# Antibody Fv mutants against a Herbaspirillum type II secretion system protein

An arginine near the end of a helix was the most distinctive residue of this site on a type II secretion system protein from Herbaspirillum. Loops and a short stretch of strand surrounded it. All structures and binding outcomes here were in silico predictions from a model, and none was measured.

Target sequence: MIIALSGMVLAGAGVVWSTTLQREKEEELLAIGQEVRAAIAQYYLRTPGTIKRYPPNLDALLLDSRQAAVTRHLRKIYRDPITGKANWGLISSPDGGVMGIYSLSDRAPIRRSFDGAELDLNRRKKYSDWHFQYVPNVPAFIEK

Starting Fv: VH: QVQLVQSGAELKKPGASVKLSCKASGYTFTDDVVSWVKQATGQGLEWIGEIILLFDDTYYNEKFKGRATLTADKSTSTAYMELRSLRSEDSAVYFCARTEPAKKRLIWGTGTTVTVSS VL: DIQMTQSPSSLSASVGDRVTITCKASDHIKKYLAWYQQKPGQAPRLLISGASTLQTGVPSRFSGSGTGKDYTLTISSLQPEDFATYYCQQESSNPITFGGGTKVEIK

A model of the two together, with the target as the first chain:
């Protein structure tokens, strides 16, 4: 065991470290994406009355004043761990609200295994294809 | 055909509690919001509160806060409203209404009559 | 809380009449307003949402309009089945609140 680890070349150690870092950032992206999706769902479903509304922008998730008690659906607008920036792609609803987000990175993901594997693998060739969106009665796209 | 089936009429004495039920028939709750509305005989409509089934979150009209409790059982697709410390002015028909967000549709239950008398 | 003032509280009309019911909010509700019809012994029926959007299966003689604080339900030609009580409801903020109702009676 120790012999195998000590046999690594500096270049090989750099590749392992880079791949490990990408996996960690990828797991963080998945976690952030699901949290933002859940916050959008909360905002949408907590809309008063019959016609539900998506948030007009991501900042509305930080402070929702439509209720008697002000609600925070998100603690902060997280940075995209892949790009390092707080800029996200936005998925718009037909009436101009924000129904989801995606990373602006065209970098290829490491994780490629999802239900309906052949179709899912083809559709998810880059991080910007990972759409974290809420649609009523539609499961999250990353759910197995 | 989707239906909201409400529990039967209740006759109660002042100070008692009542727990009303509202069951979805022919449909399973998912992201639905269930609202409760009071209508005293010959009077207008008054919102009691709502429960968001996905999160088990409740919102109450302040007039009923502290006396009303909204709950749901997702496995049976049934929502409940308990009203405590009943008074004569609580005599009313109580409706449940389900909002289907995906279909932008509102479905009303048949109503449950509660009569509070000495 | 947003109070909804509905007028008139009742009216008498004949079949074929044009009926107008108004609803005034105590604060701006941004067209987040619904109209309901209720007949005795029945649950309310949603007619109009979003101030002007007619629900599926509701006759085109019903129409809604308004903005800000002032909203109107219009029945262009009253039919025998339209004799009922009508309610507005604001959906801008919780607690959601109803108008006091307008009873439309046969003359």
């Amino acid at each position: 065991m120790i012999i195998a680890l000590s046999g690594m070349v500096l270049a090989g150690a750099g590749v392992v470290w880079s791949t490990t870092l990408q996996r960690e950032k990828e797991e963080e992206l998945l976690a952030i994406g699901q949290e933002v999706r859940a916050a959008i769902a909360q905002y949408y479903l907590r809309t008063p009355g019959t016609i539900k509304r998506y948030p007009p922008n991501l900042d509305a998730l930080l402070l929702d004043s439509r209720q008697a008690a002000v609600t925070r659906h998100l603690r902060k607008i997280y940075r995209d761990p892949i790009t390092g920036k707080a800029n996200w792609g936005l998925i718009s609803s037909p009436d101009g609200g924000v129904m989801g987000i995606y990373s602006l990175s065209d970098r290829a993901p490491i994780r490629r295994s999802f239900d309906g594997a052949e179709l899912d693998l083809n559709r998810r060739k880059k991080y910007s294809d990972w759409h974290f969106q809420y649609v009523p009665n539609v499961p999250a796209f990353i759910e197995k | 055909q989707v239906q909201l089936v409400q529990s039967g009429a209740e006759l109660k004495k002042p100070g008692a509690s009542v727990k009303l039920s509202c069951k979805a028939s022919g449909y399973t709750f998912t992201d639905d919001v269930v609202s409760w509305v009071k209508q005293a005989t010959g009077q207008g409509l008054e919102w009691i509160g709502e429960i968001i089934l996905l999160f088990d979150d409740t919102y109450y009209n302040e007039k009923f806060k502290g006396r009303a409790t909204l709950t749901a059982d997702k496995s049976t697709s049934t929502a409940y409203m308990e009203l405590r410390s009943l008074r004569s002015e609580d005599s009313a028909v109580y409706f449940c209404a389900r909002t289907e967000p995906a279909k932008k549709r509102l479905i009303w239950g048949t109503g449950t009559t509660v009569t509070v008398s000495s | 809380d947003i109070q909804m003032t509905q007028s008139p509280s009742s009216l008498s009309a004949s079949v074929g009449d044009r009926v107008t019911i108004t609803c005034k909010a105590s604060d701006h509700i941004k067209k987040y307003l619904a109209w309901y019809q209720q007949k005795p012994g029945q649950a309310p029926r949603l007619l109009i949402s979003g101030a002007s959007t007619l629900q599926t299966g509701v006759p085109s003689r019903f129409s809604g309009s308004g903005t800000g604080k002032d909203y109107t339900l219009t029945i262009s030609s009253l039919q025998p089945e339209d004799f009922a009580t009508y309610y507005c409801q604001q959906e801008s903020s919780n607690p959601i609140t109803f108008g006091g109702g307008t009873k439309v009676e046969i003359k």

Antibody residues carry a VH or VL prefix and are numbered sequentially along each chain. Residues without a prefix belong to the target.

In the starting model, CDR-H2 covered the helix from A41 to the arginine, R46. CDR-H1 met Y134 and N137, while CDR-H3 and the light chain flanked the loop from P48 to R53. Each mutant was made from the best design so far and compared with it.

Mutant 1. VH D31M, VH I52M and VL E91W together were predicted to diminish binding sharply. VH D31 had hydrogen-bonded to Y134 and N137, VH I52 had rested against L45 and R46, and VL E91 had lain against G49 and hydrogen-bonded to T50. The mutant gave no reliable pose, so its contacts were unknown. Methionine and tryptophan could hardly have replaced the carboxylates as hydrogen-bond acceptors, but no single mutation could be blamed.

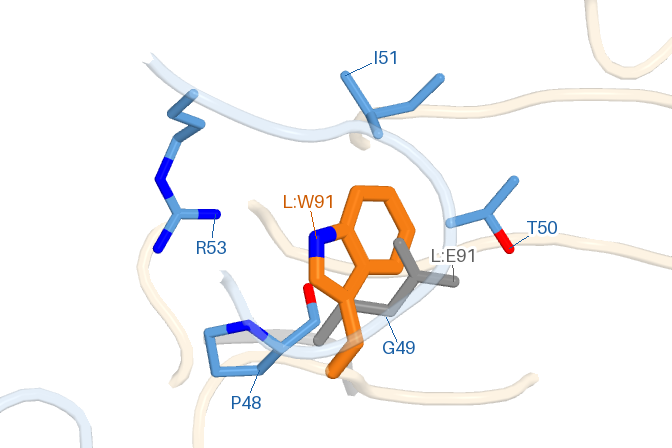
VL E91W laid onto the earlier design's pose near P48, G49, T50, I51 and R53, with the old side chain gray, the new one orange and target residues blue. Only one of the repeated predictions is pictured each time, with dashes for its possible hydrogen bonds; the text counts only contacts that most of the models share.

Mutant 2. The pair VH D31F and VL S92T was far inferior by the score. Phenylalanine put a large nonpolar ring where VH D31 had made polar contacts with Y134 and N137. Threonine added a methyl group at VL S92, which had only grazed P48, R53 and R66. The model could not place this Fv with confidence. The first mutation was the more drastic chemically, although crowding in CDR-L3 was also possible.

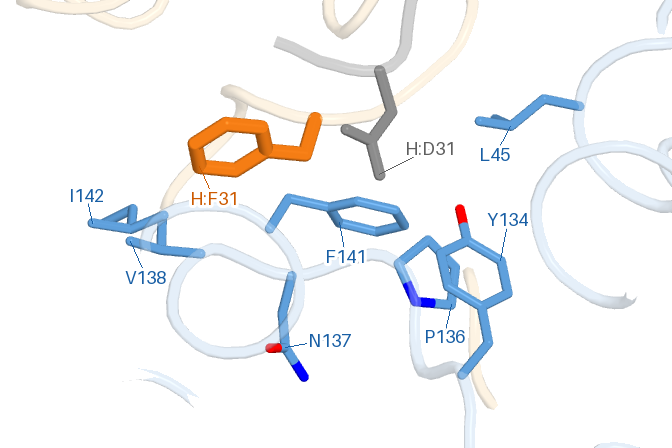
VH D31F beside Y134, P136, N137 and V138.

Mutant 3. With VH D31S, VL S49A and VL E91G, the Fv underperformed badly in silico. All three mutations shortened a side chain at the interface: VH D31 beside Y134, the framework residue VL S49 against I51, and VL E91 along G49 and T50. No dependable complex emerged. Glycine may have both emptied the space beside the target loop and loosened CDR-L3.

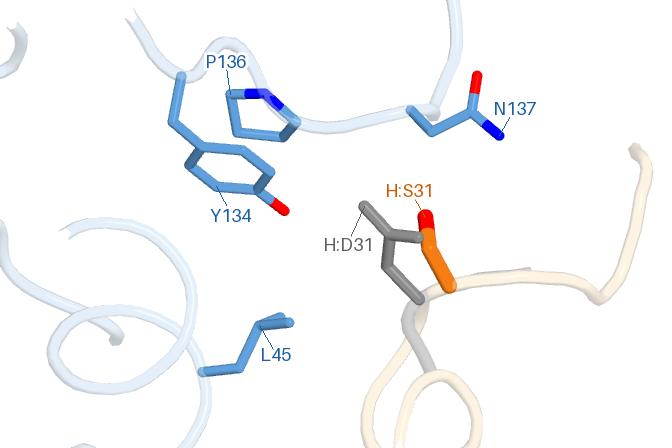
VH D31S beside Y134, P136 and N137.

Mutant 4. VH D31S, VH F55L and VL N94Y were predicted to be harmless overall, and the starting design stayed in place. The pose shifted, and VH S31 only brushed N137. VH L55 lay against L45 and R46, whereas the phenylalanine had covered A41, Q42 and L45. VL Y94 kept its packing on P48 and Q67 and its backbone bond to R66, but lost the hydrogen bond to Q67. New bonds from VH Y59 to Q67 and between VL E91 and R53 may have compensated. The aspartate at VH 31 was evidently dispensable in this combination.

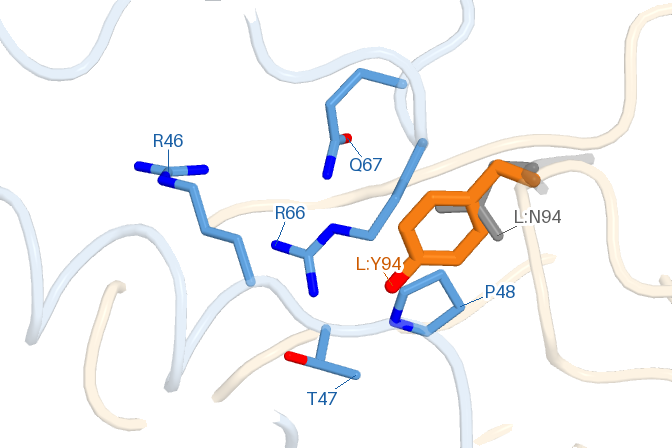
VL N94Y among R46, P48, R66 and Q67.

Mutant 5. Combining VH D31G with VH A102D was predicted to be very harmful. Glycine removed the side chain that had engaged Y134 and N137. Aspartate placed a charge in CDR-H3, where VH A102 had lightly touched P136 and N137. This mostly nonpolar loop offered no obvious partner for an acid, but with no trustworthy pose that explanation remained a guess.

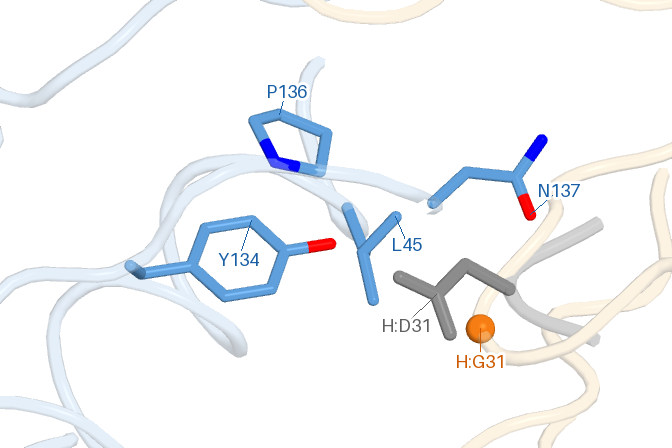
VH D31G beside Y134, P136 and N137.

Mutant 6. A large drop in predicted binding followed VH D31S, VH F55Y and VL S49I. Tyrosine added a hydroxyl to the ring that had covered A41, Q42 and L45, and isoleucine added branched bulk next to I51. The model found no convincing arrangement. Since VH D31S had been tolerated in mutant 4, suspicion fell more on the two enlarged side chains.

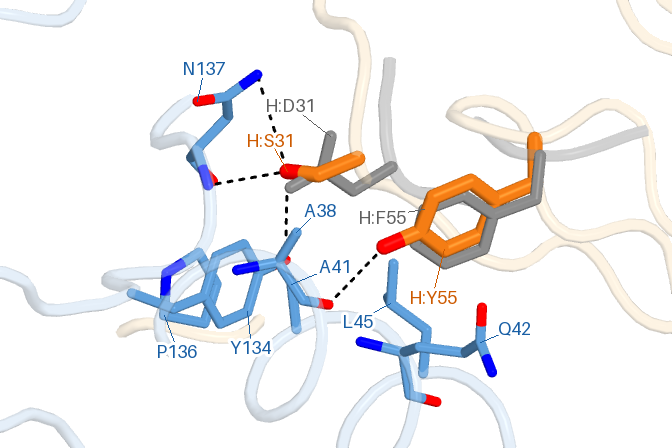
VH F55Y and VH D31S, with A41, Q42, L45, Y134 and N137.

Mutant 7. The set VH T30D, VH A102P and VL E91Q was plainly inferior by the score. In a shifted pose, VH D30 lost the threonine's hydrogen bond to N137, while VH P102 gained packing against V138. VL Q91 gave up the glutamate's contacts with G49 and T50, touching I51 and making a backbone hydrogen bond with R53 instead. VH E50 formed a salt bridge with K52 and VH T99 bonded to the T50 backbone, but these gains apparently did not cover the losses.

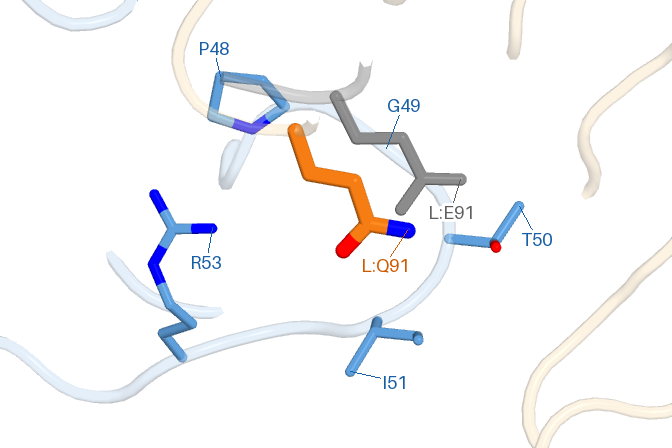
VL E91Q beside G49, T50, I51 and R53.

Mutant 8. VH V33I, VH T99I and VL E91N underperformed in silico. VH V33 had been in marginal contact with L45 and K52, and VH T99 had sat against T50. Both became bulkier, while asparagine shortened and neutralized VL E91 on the same target loop. The pose was too uncertain to read. Crowding near T50 and lost hydrogen bonds were both plausible causes.

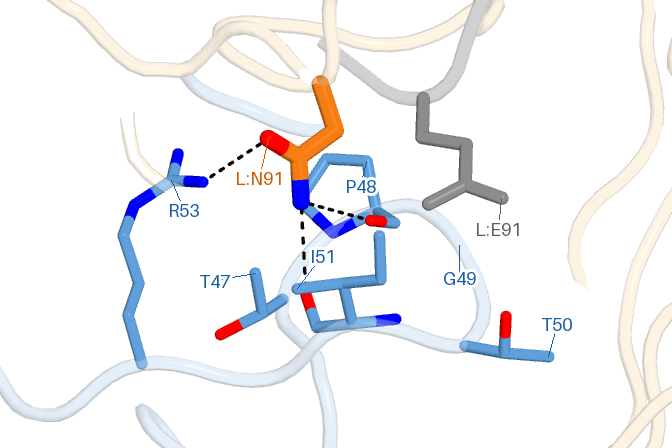
VL E91N beside P48, G49, T50 and I51.

Mutant 9. Predicted binding fell steeply with VH D31N, VH I52N and VL E91D. Asparagine removed the charge at VH 31 and put a polar amide where VH I52 had covered L45 and R46. Aspartate kept the charge at VL 91 but may have been too short to reach T50. No reliable pose was available to separate these effects.

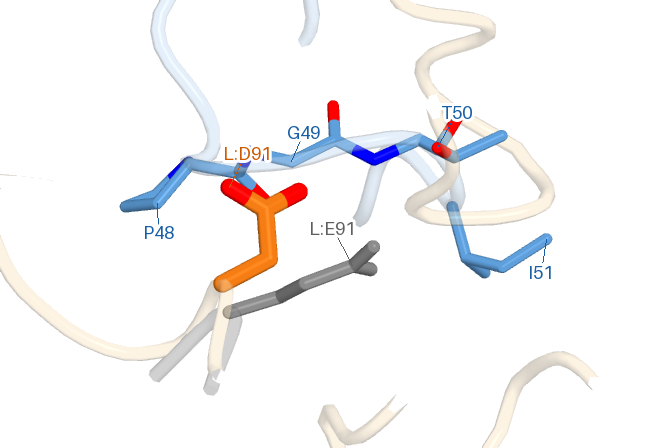
VL E91D laid onto the earlier design's pose near P48, G49, T50 and I51.

Mutant 10. VH A102V, VH R105H and VL N94Y were predicted to diminish binding. VH V102 lost the alanine's light touch on P136 and N137, and neither residue at VH 105 made lasting contact with the target. VL Y94 still lay against P48 and Q67 but hydrogen-bonded to neither R66 nor Q67, and VH Y59 stopped packing against R46. The backbone bond to R66 had survived the same tyrosine in mutant 4, so its loss here may have depended on the accompanying mutations.

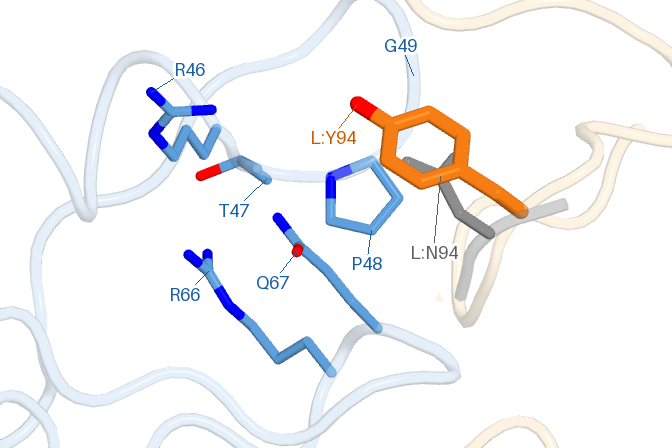
VL N94Y among R46, P48, R66 and Q67.

Mutant 11. VH F55L, VH D57S and VH Y59L were predicted to boost binding greatly, and all three were carried forward in the new best design so far. VH S57 replaced the aspartate's salt bridge to R46 with hydrogen bonds, including one involving backbone. VH L59 still packed against R46 but lost the tyrosine's hydrogen bond and its contact with Q67, and VH L55 touched only Q42. VL E91 traded one hydrogen bond to T50 for a backbone bond with R53. The contacts alone did not explain so large a gain, though smaller side chains may have let R46 settle more comfortably.

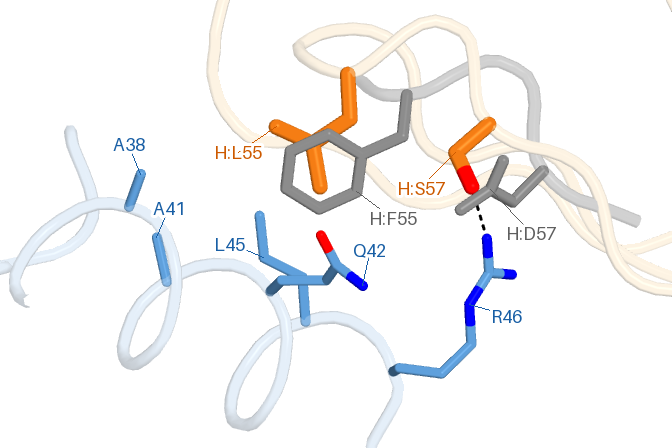
VH F55L and VH D57S beside A41, Q42, L45 and R46.

Mutant 12. The reversions VH L55F and VH L59Y outperformed mutant 11 in silico and were kept. VH F55 reached A41 as well as Q42, and VH Y59 packed against R46 as the leucine had. VH S57 lost a hydrogen bond to R46, while VL N94 gained one to that residue's backbone. The rings probably covered the helix better, though their contributions were not separated. Only VH D57S now differed from the start, which isolated it as a mutation predicted to be helpful.

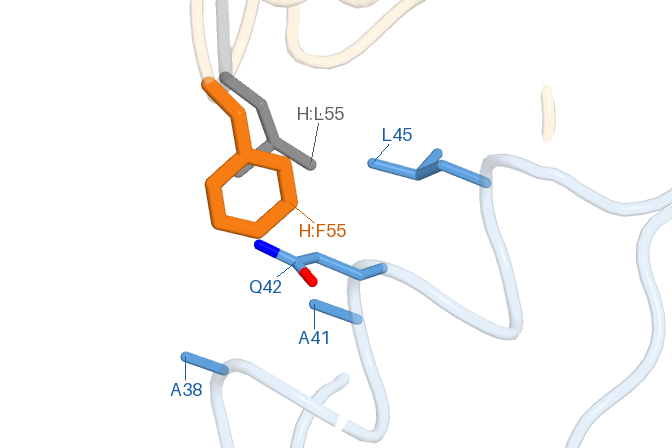
VH L55F beside A38, A41, Q42 and L45.

Mutant 13. Against this new best design so far, VH F55M with VL Y32S was far inferior by the score. VH M55 preserved the contacts with A41 and Q42, but VL S32 no longer reached the target, whereas the tyrosine had lain against R53. A new hydrogen bond from VL S93 to the R66 backbone did not rescue the design. Aromatic rings stack well with arginine, so uncovering R53 seemed the likelier cause, although the more flexible methionine may have contributed.

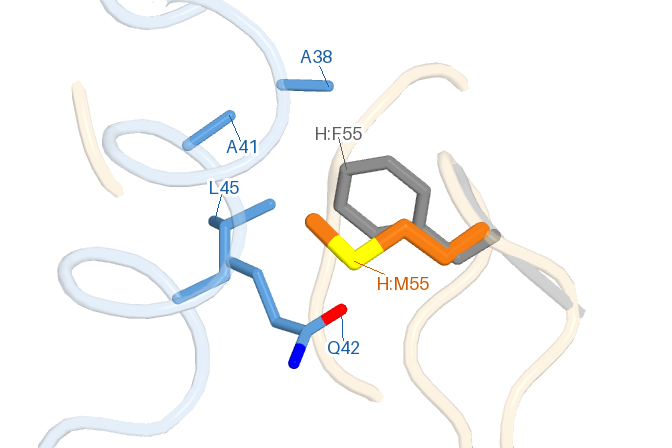
VH F55M beside A38, A41, Q42 and L45.

Mutant 14. VH A102P, VL E91T and VL S92Y were predicted to be strongly harmful. VH A102 had by now packed against V138, VL E91 had touched G49 and bonded to the T50 backbone, and VL S92 had skimmed P48, R53 and R66. The model produced no credible pose. Proline at VH 102 had still allowed one in mutant 7, which hinted that the shorter threonine or bulky tyrosine in CDR-L3 was responsible.

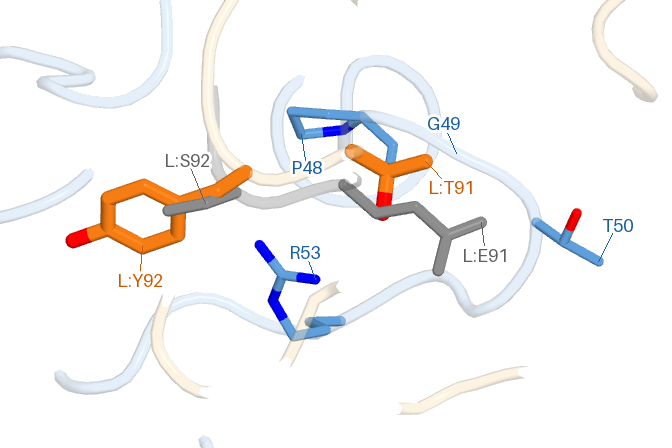
VL E91T and VL S92Y laid onto the earlier design's pose near P48, G49, T50 and R53.

Mutant 12 was the best design overall, with a confidently modelled interface and far better predicted binding than the start.

Final Fv: VH: QVQLVQSGAELKKPGASVKLSCKASGYTFTDDVVSWVKQATGQGLEWIGEIILLFDSTYYNEKFKGRATLTADKSTSTAYMELRSLRSEDSAVYFCARTEPAKKRLIWGTGTTVTVSS VL: DIQMTQSPSSLSASVGDRVTITCKASDHIKKYLAWYQQKPGQAPRLLISGASTLQTGVPSRFSGSGTGKDYTLTISSLQPEDFATYYCQQESSNPITFGGGTKVEIK

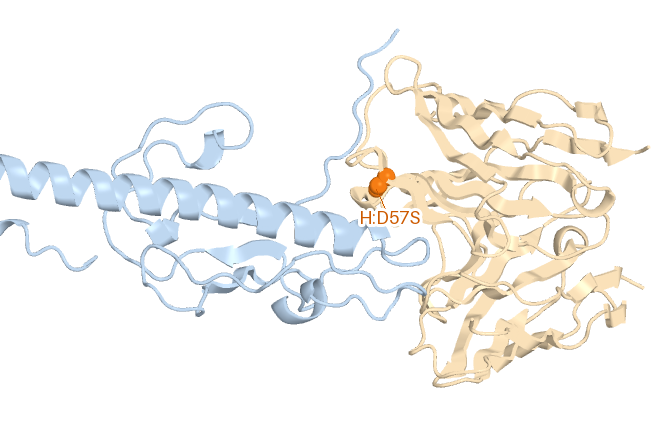
The whole final complex, with the target pale blue, the Fv pale orange and the side chain that differs from the start shown as orange spheres.

Around R46, the predictions favored a small neutral serine at VH 57 over aspartate. In the final model VH E50 supplied the salt bridge to R46, so a second nearby acid may have been unnecessary. The helix was best served by nonpolar and aromatic cover: VH V33, VH I52 and VH L54 on L45, VH F55 on A41 and Q42, and VH Y59 on R46.

Along the loop from P48 to R53, the predictions favored keeping VL E91 against G49 and T50, VL Y32 against R53, and VL N94 bonded to R46 and the stretch from R66 to A68. VH T99, VH L106 and VL L46 surrounded T50. VH P101, VH A102 and VH Y27 provided nonpolar contact from P136 to F141.

The main change to avoid was replacing VL E91, since every mutant that did so underperformed in silico, though always alongside other mutations. Shrinking VL Y32 also looked risky. So did mutating VH D31, although serine was tolerated once and the aspartate was not among the final model's main contacts.